The target is a DUF771 domain-containing protein from Brochothrix thermosphacta. The site is a helical surface rich in lysine and arginine, next to a glycine-rich loop, and the binder is an antibody Fv.

Target sequence: METEIEERLERIEERLKTIENMLKRQNLNNMTNWTVKDLAESTGRSTKYIKDRLVNNEVFMPKLESDGVVIYPEGVGGAININTKKMLHFIEENHSKIFGREVYK

Starting Fv: VH: QVQLQQSGPEDVKPGASVKISCKASGYSFIDRSATFNWVKQSPGKGLEWLAHIYITGYTDYNPSLKSRATLTVDKSSSTVYLELRSLTSEDSSVYYCARDYFLPSGEYSNYWGQGTTVTVSS VL: DIVMTQTPSSLPVSLGDQASISCRSSQSLLFGDSDEYLEWYLQKPGQSPKLLIYKVSNRFSGVPDRFSGSGSGTDFTLKISRVEAEDLGIYYCFQDAFDTETFGAGTKLELK

A model of the two together, with the target as the first chain:
């Protein structure tokens, strides 16, 4: 009886967590622009990983900037602005380079 | 070999601003993956991360700064700056800059400046 | 916001002792990444901090092999197999996995 109740509570907690994650992903995908934190959450990676492998990567940065995928600050330090749809497309085209074993150079 | 040379001590009054410099020399300053961090240490206290800046201009700030800080990069002089505004006695501290980046060999690199003492006194 | 909790705050030792310092993160540093961004620093009196360990267990260049790091998720440990006089000072753990970075409060390694 008590064990059965505990098992049911664990299943309910797991289902709630799943629903919360689904709602979070839906909200992220509806955004027009992302921060680096949003991008990291979308990929399930740390912000450090995303900065090193993608947003501030020397190979990708010129194209990310020129294609308007990312708008970088000028002169004074600040936040960056990521176009959500363009970034998702860039990730699709470059998936193995971004998420490979080593930082792409 | 990378060296980080910080500006000299500052003795200022409450309410003033200071701008601390951190000049990099040696291997490439313009490595876009390089990150410059600013770290505070009050007398007899531990280390507190304040902010970092990438060569791209991307920055993150510790919320404890309450928007009183600005980081800038001057690529032509290989210098990063920390400006702190509206200083109080609680800002009296040593301020370190530190740089992290990948070497061309792929090894991780970490260097610290010598620290800049800021004293806020009435 | 990520809190890094170090224990103990002070660790008195005799030279030649083994020392162990704990660091606990308020949130897991383990993501879908292959790496966890947890570092250890030593600050000797009157000096700038120096990196000892990066990514949990990798010794930084020039760091003696008596230093070792371990752990995962929320719990991390720095061990010194035989303390030498040059090892005395304040040890800090540091996380670099989020948009803001956090030091632990420090552990003072000192002679008893």
């Amino acid at each position: 009886m008590e064990t059965e109740i505990e098992e049911r509570l664990e299943r309910i907690e797991e289902r709630l967590k799943t629903i919360e994650n689904m709602l979070k992903r839906q909200n992220l995908n509806n955004m027009t622009n992302w921060t680096v934190k949003d991008l990291a959450e979308s990929t399930g990676r740390s912000t450090k990983y995303i900065k090193d492998r993608l947003v501030n990567n020397e190979v990708f940065m010129p194209k990310l900037e020129s294609d308007g995928v990312v708008i970088y600050p000028e002169g004074v330090g600040g936040a960056i602005n990521i176009n959500t749809k363009k970034m998702l497309h860039f990730i699709e085209e470059n998936h193995s380079k971004i998420f490979g074993r080593e930082v792409y150079k | 070999q990378v060296q980080l040379q910080q500006s000299g001590p500052e003795d200022v009054k409450p309410g003033a601003s200071v701008k601390i410099s951190c000049k990099a020399s040696g291997y490439s300053f313009i490595d876009r993956s390089a990150t410059f961090n600013w770290v505070k240490q009050s007398p007899g206290k531990g280390l507190e991360w304040l902010a970092h800046i990438y060569i791209t201009g991307y920055t993150d700030y510790n919320p404890s700064l309450k928007s009183r800080a600005t980081l800038t990069v001057d690529k032509s002089s290989s210098t990063v700056y920390l400006e702190l505004r509206s200083l109080t006695s609680e800002d009296s501290s040593v301020y370190y800059c530190a740089r992290d980046y990948f070497l061309p060999s792929g090894e991780y690199s970490n260097y610290w400046g010598q620290g800049t003492t800021v004293t806020v006194s009435s | 916001d990520i809190v890094m909790t170090q224990t103990p705050s002070s660790l008195p030792v005799s030279l030649g002792d083994q020392a162990s310092i704990s660091c606990r993160s308020s949130q897991s540093l383990l993501f879908g990444d292959s790496d966890e961004y947890l570092e250890w620093y030593l600050q000797k009196p009157g000096q700038s901090p120096k990196l000892l360990i990066y990514k949990v267990s990798n010794r930084f260049s020039g760091v003696p092999d008596r230093f070792s790091g371990s752990g995962s998720g929320t719990d991390f440990t720095l061990k010194i197999s035989r303390v030498e006089a040059e090892d005395l000072g304040i040890y800090y753990c540091f996380q670099d996995a989020f948009d803001t970075e956090t030091f632990g409060a420090g552990t003072k390694l000192e002679l008893k």

Structures and the effects of changes are all computed predictions, not measurements. H: and L: mark the binder's heavy and light chains, unprefixed residues are the target's, and numbering is sequential along each chain. Each variant builds on the incumbent, the best design so far, and is compared with it.

Variant 1 combines H:Tyr54Lys, L:Phe31Tyr and L:Asp99Tyr. H:Tyr54 rests against Lys51 and Asn56, L:Phe31 against Arg45 and Ser46, and L:Asp99 grazes the site. On a quick pass, this seems to hurt predicted binding badly. No reliable pose emerges, so contacts cannot explain why.

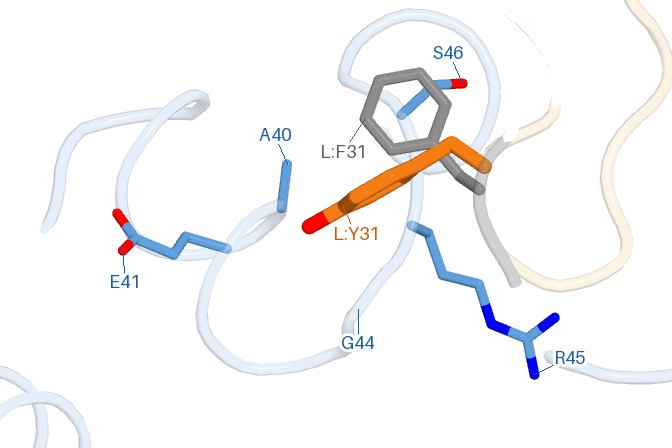
L:Phe31Tyr near Arg45 and Ser46, with the old side chain gray, the new one orange and target residues blue. In every panel, a dashed line is a polar contact in that particular model; only those that persist from model to model count as bonds in the text.

Variant 2 makes H:Tyr54His, L:Asp96Asn and L:Ala97Gly, altering that same tyrosine, a salt bridge to Lys48 and a backbone bond to Thr47. The predicted outcome is a decline. The glycine adds backbone bonds, but the asparagine only brushes Lys48 and the histidine leaves Lys51 for Met61. Lost packing on Lys51 may contribute.

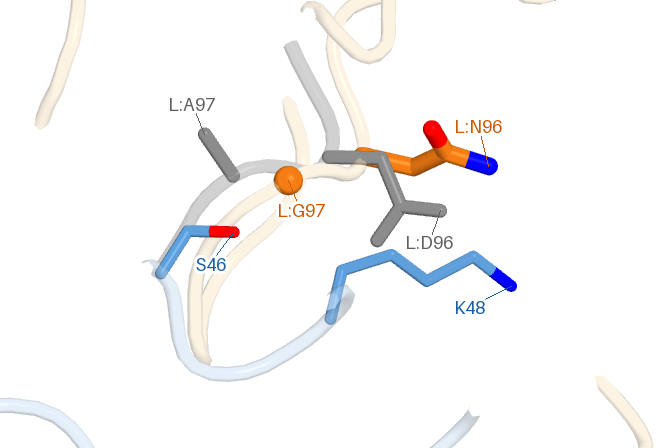
L:Ala97Gly and L:Asp96Asn beside Ser46 and Lys48.

Variant 3 pairs H:Phe102Asp, where the ring has no steady contact, with L:Phe31His, over Arg45 and Ser46. With both made, binding is expected to be better, and this becomes the incumbent. The histidine keeps the packing, the aspartate grazes Arg53, and H:Tyr54 gains a hydrogen bond to Asp52. An acid plausibly suits this basic neighborhood.

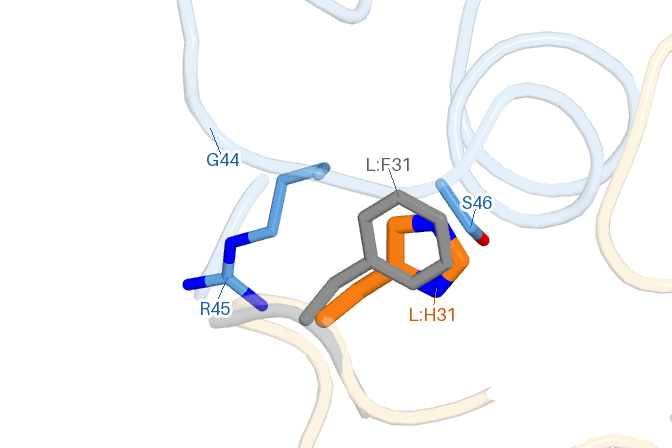
L:Phe31His with Gly44, Arg45 and Ser46.

Variant 4 tries H:Tyr58Asp and L:Asp33Glu. The tyrosine contacts Val36, Lys51, Ala79 and Ile80, while L:Asp33 hydrogen-bonds to Ser46 and touches Arg45 and Tyr49. For modelled binding, the pair is strongly detrimental. Salt bridges form to Lys51 and Arg45 respectively, but the Ser46 bonds and two backbone bonds to Gly78 vanish, which may outweigh them.

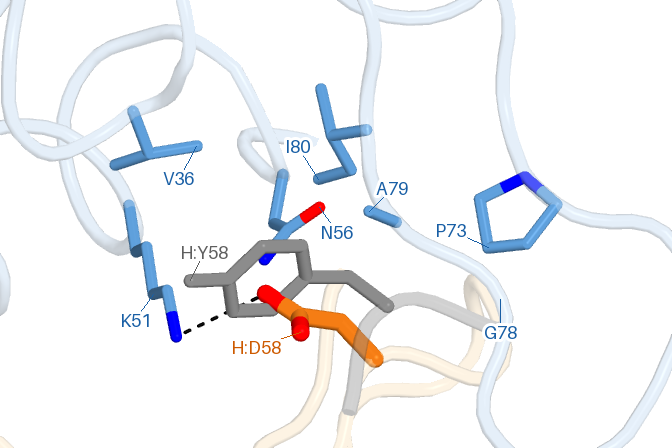
H:Tyr58Asp among Val36, Lys51, Asn56 and Ile80.

Variant 5 changes two neighbors of Lys48 with L:Tyr37Phe and L:Asp96Ile. This seems to hurt predicted binding. Both still lie against the lysine, but without a hydroxyl or a salt bridge. Its surroundings may now be too nonpolar.

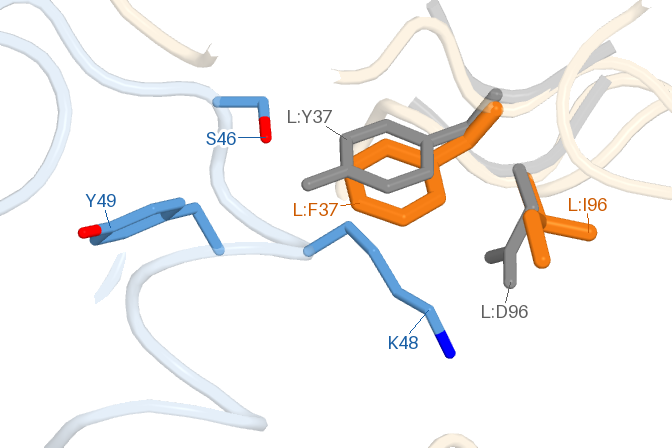
L:Tyr37Phe and L:Asp96Ile near Ser46, Lys48 and Tyr49.

Variant 6 introduces H:Gly57Ser and H:Tyr61Pro. The glycine bonds backbone to backbone with Gly78, and the tyrosine skims Gly77. The computed outcome is a steep decline. The serine merely brushes Gly75 and Val76, the proline has no steady partner, and H:Thr56 releases Asn56. Either change could distort the CDR-H2 backbone.

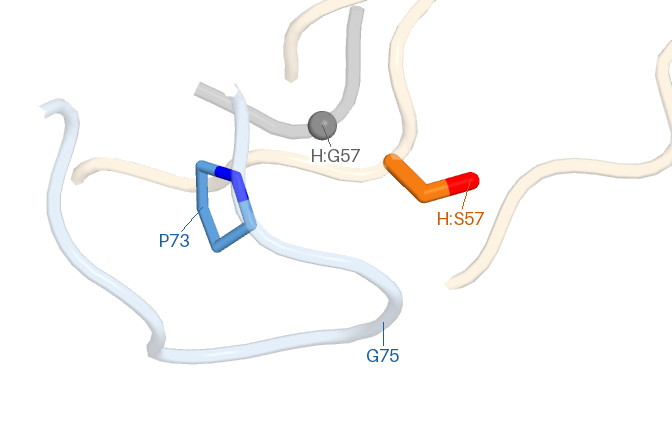
H:Gly57Ser beside Pro73 and Gly75.

Variant 7 carries H:Tyr54Ser and H:Tyr61Lys. The first tyrosine engages Lys51, Asp52 and Asn56, while the second hardly reaches Gly77. If both are replaced, binding is expected to be poorer. The serine keeps only Asn56 and the lysine finds no steady contact, suggesting the missing ring at H:54 matters.

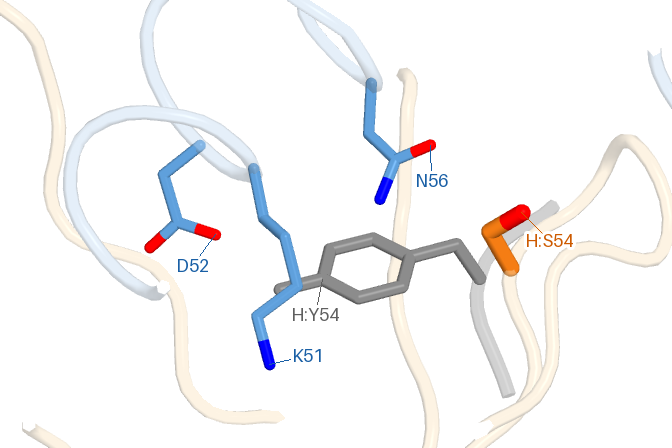
H:Tyr54Ser with Lys51, Asp52 and Asn56.

Variant 8 replaces both tyrosines against Lys51, through H:Tyr54Pro and H:Tyr58Trp. For predicted binding, this is very detrimental. The tryptophan retains most of the packing, but the proline loses contact, the pose shifts and the Gly78 backbone bonds break. Proline may be bending the loop out of register.

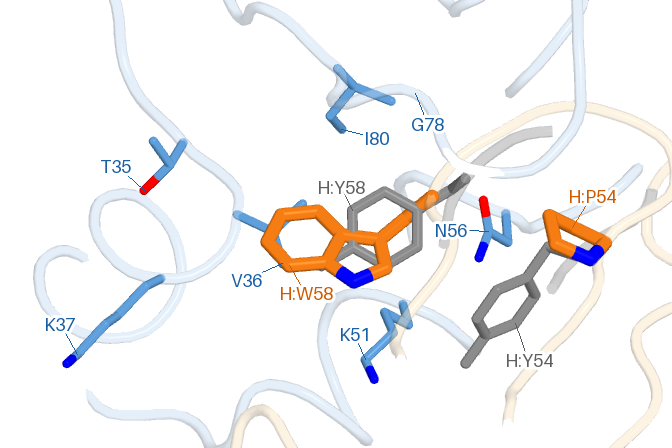
H:Tyr58Trp and H:Tyr54Pro near Val36, Lys51, Asn56 and Ile80.

Variant 9 combines H:Tyr54Trp, at the contact with Lys51, Asp52 and Asn56, and H:Pro104Leu, where proline leans on Tyr104. It appears to hurt predicted binding severely. With no dependable pose, the cause stays open.

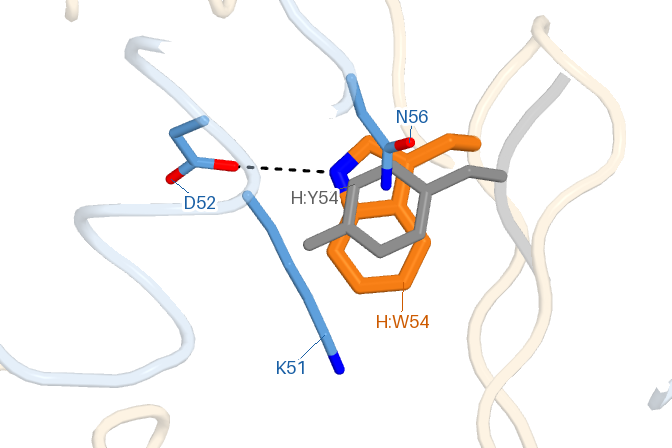
H:Tyr54Trp with Lys51, Asp52 and Asn56.

Variant 10 makes H:Tyr58Asp, L:His31Phe and L:Asp96Ser. The tyrosine lies by Lys51 and Ile80, the histidine covers Arg45 and Ser46, and L:Asp96 pairs with Lys48. The predicted outcome is an improvement, giving a new incumbent. H:Asp58 salt-bridges Lys51 and hydrogen-bonds to Asn56, while the restored phenylalanine packs as before. The serine gives up the Lys48 bridge, but L:Ala97 gains backbone bonds to Thr47 and Lys48. Since variant 4 shares H:Tyr58Asp, its decline may owe more to L:Asp33Glu.

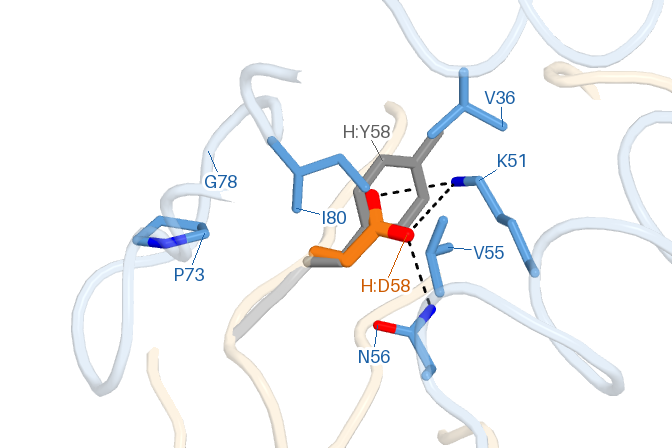
H:Tyr58Asp among Lys51, Asn56, Gly78 and Ile80.

Variant 11 applies H:Asp58Arg to that Lys51 salt bridge and L:Phe31Val to the ring on Arg45 and Ser46. With these made, binding is expected to be much poorer. The pose moves, the arginine settles against Asn56, Met61 and Tyr72, and the valine keeps only Ser46. Repulsion from Lys51 is a plausible cause.

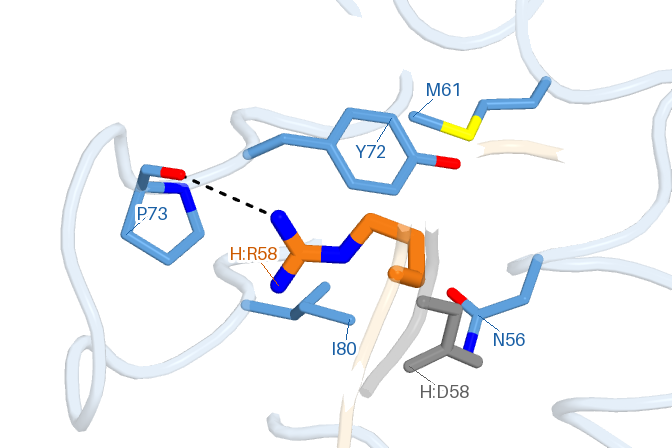
H:Asp58Arg near Asn56, Met61 and Tyr72, with the old binder overlaid on the new pose.

Variant 12 pairs H:Pro104Leu, against Tyr104, with L:Phe98Leu, where the ring grazes Thr47. For computed binding, this is strongly detrimental. H:Leu104 still meets Tyr104 and L:Leu98 brushes Lys48, yet hydrogen bonds to Glu58 and Lys51 disappear elsewhere. The local contacts don't explain so large a drop.

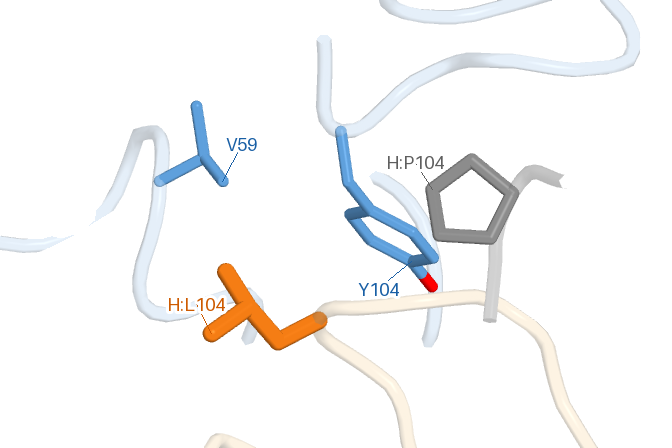
H:Pro104Leu near Val59 and Tyr104, with the old binder overlaid on the new pose.

Variant 13 tries H:Asp31Ser, at a glancing contact with Glu58, and H:Gly57Tyr, at the backbone bond to Gly78. This seems to hurt modelled binding greatly. The serine hydrogen-bonds to Glu58, while the tyrosine lies along Pro73 to Val76 without the Gly78 bond. As in variant 6, a side chain here may obstruct close backbone pairing.

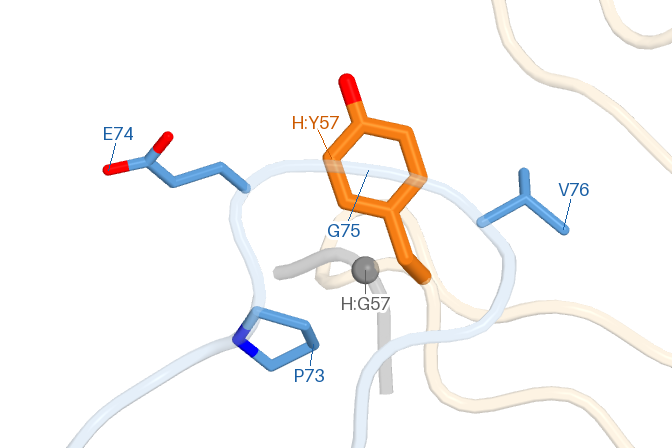
H:Gly57Tyr with Pro73, Glu74, Gly75 and Val76.

Variant 14 introduces H:Arg32Ser and L:Asp33Ser. The arginine holds Glu58 through packing and a backbone bond, and the aspartate engages Arg45, Ser46 and Tyr49. The predicted outcome is a sharp decline. Both serines make only faint contact and the pose shifts, perhaps because two separate anchors loosen together.

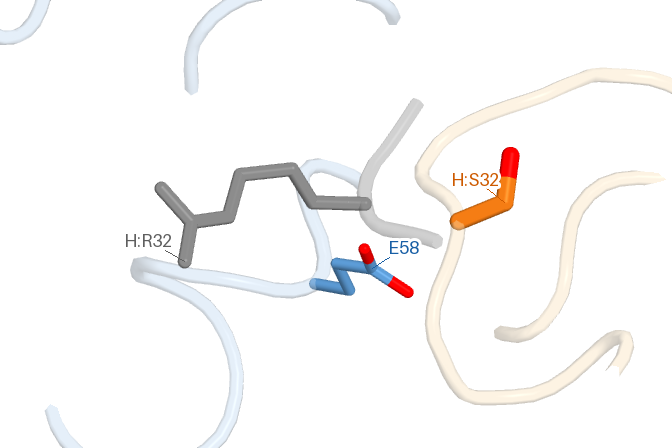
H:Arg32Ser beside Glu58, with the old binder overlaid on the new pose.

Variant 15 carries H:His52Leu and L:Asp33Ala, replacing hydrogen-bond partners of Lys51 and Ser46 respectively. If both are made, binding is expected to be far poorer. Neither new residue keeps a steady contact, presumably because nonpolar side chains cannot supply those bonds.

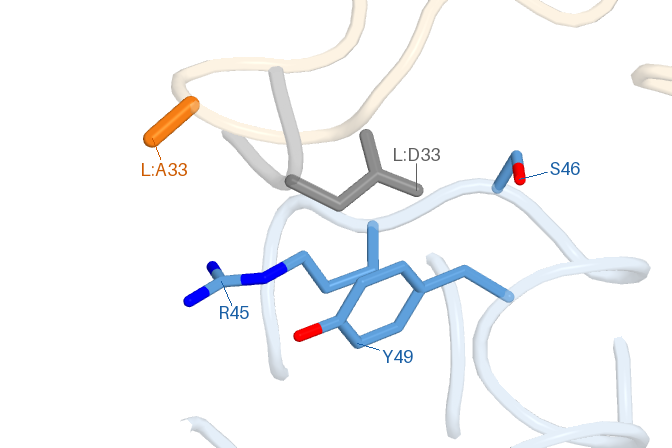
L:Asp33Ala with Arg45, Ser46 and Tyr49.

Variant 16 combines H:Arg32Ser, at Glu58, with H:Thr59Ser, where threonine lies on Gly77 and Gly78 and bonds to the latter. For predicted binding, the pair is beneficial, and it becomes the incumbent. H:Ser59 keeps the Gly78 bonds, H:Ser32 bonds to the backbones of Asn56 and Glu58, and neighboring H:Ser33 gains bonds to Glu58 and Lys105. A smaller residue may let CDR-H1 settle closer, which casts suspicion on L:Asp33Ser in variant 14.

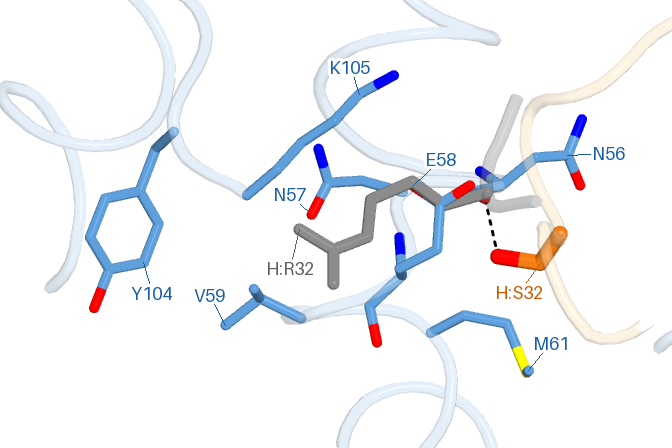
H:Arg32Ser near Asn56, Glu58 and Lys105.

Variant 16 is the best overall, with a confidently modelled interface and far better predicted binding than the start. It carries H:Arg32Ser, H:Tyr58Asp, H:Thr59Ser, H:Phe102Asp and L:Asp96Ser.

Final Fv: VH: QVQLQQSGPEDVKPGASVKISCKASGYSFIDSSATFNWVKQSPGKGLEWLAHIYITGDSDYNPSLKSRATLTVDKSSSTVYLELRSLTSEDSSVYYCARDYDLPSGEYSNYWGQGTTVTVSS VL: DIVMTQTPSSLPVSLGDQASISCRSSQSLLFGDSDEYLEWYLQKPGQSPKLLIYKVSNRFSGVPDRFSGSGSGTDFTLKISRVEAEDLGIYYCFQSAFDTETFGAGTKLELK

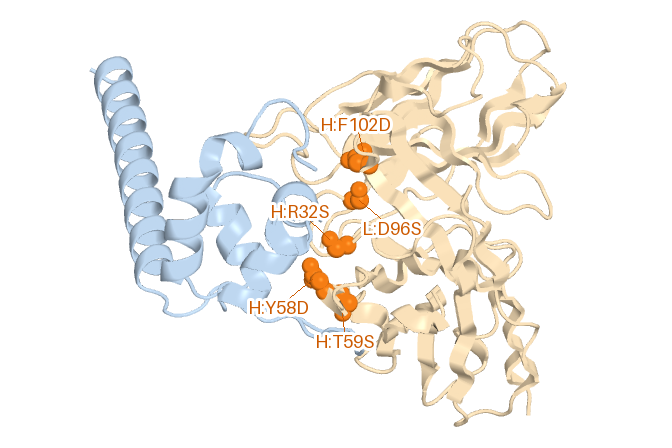
The final complex, with the target pale blue, the binder pale orange and side chains that differ from the start as orange spheres.

No change is tested alone, so the lessons for individual positions are inferences. The predictions favor an interface centered on CDR-H2, with H:His52, H:Tyr54 and acids at H:58 and H:60 surrounding Lys51. Glycine at H:57 and a small hydroxyl residue at H:59 pair with the loop around Gly78. On the light chain, they favor phenylalanine or histidine at L:31 against Arg45, aspartate at L:33 for Ser46, and tyrosine at L:37 beside Lys48, whose salt bridge appears dispensable. Serine at H:32 and L:96 and aspartate at H:102 suit the edges.

The changes to avoid are replacing H:Tyr54, H:Gly57 or L:Asp33, putting leucine at H:104, and placing positive charge beside Lys51, since every variant that does so is predicted to bind worse. Overall, the modelled target prefers short polar side chains that complement its charges and let the backbones meet.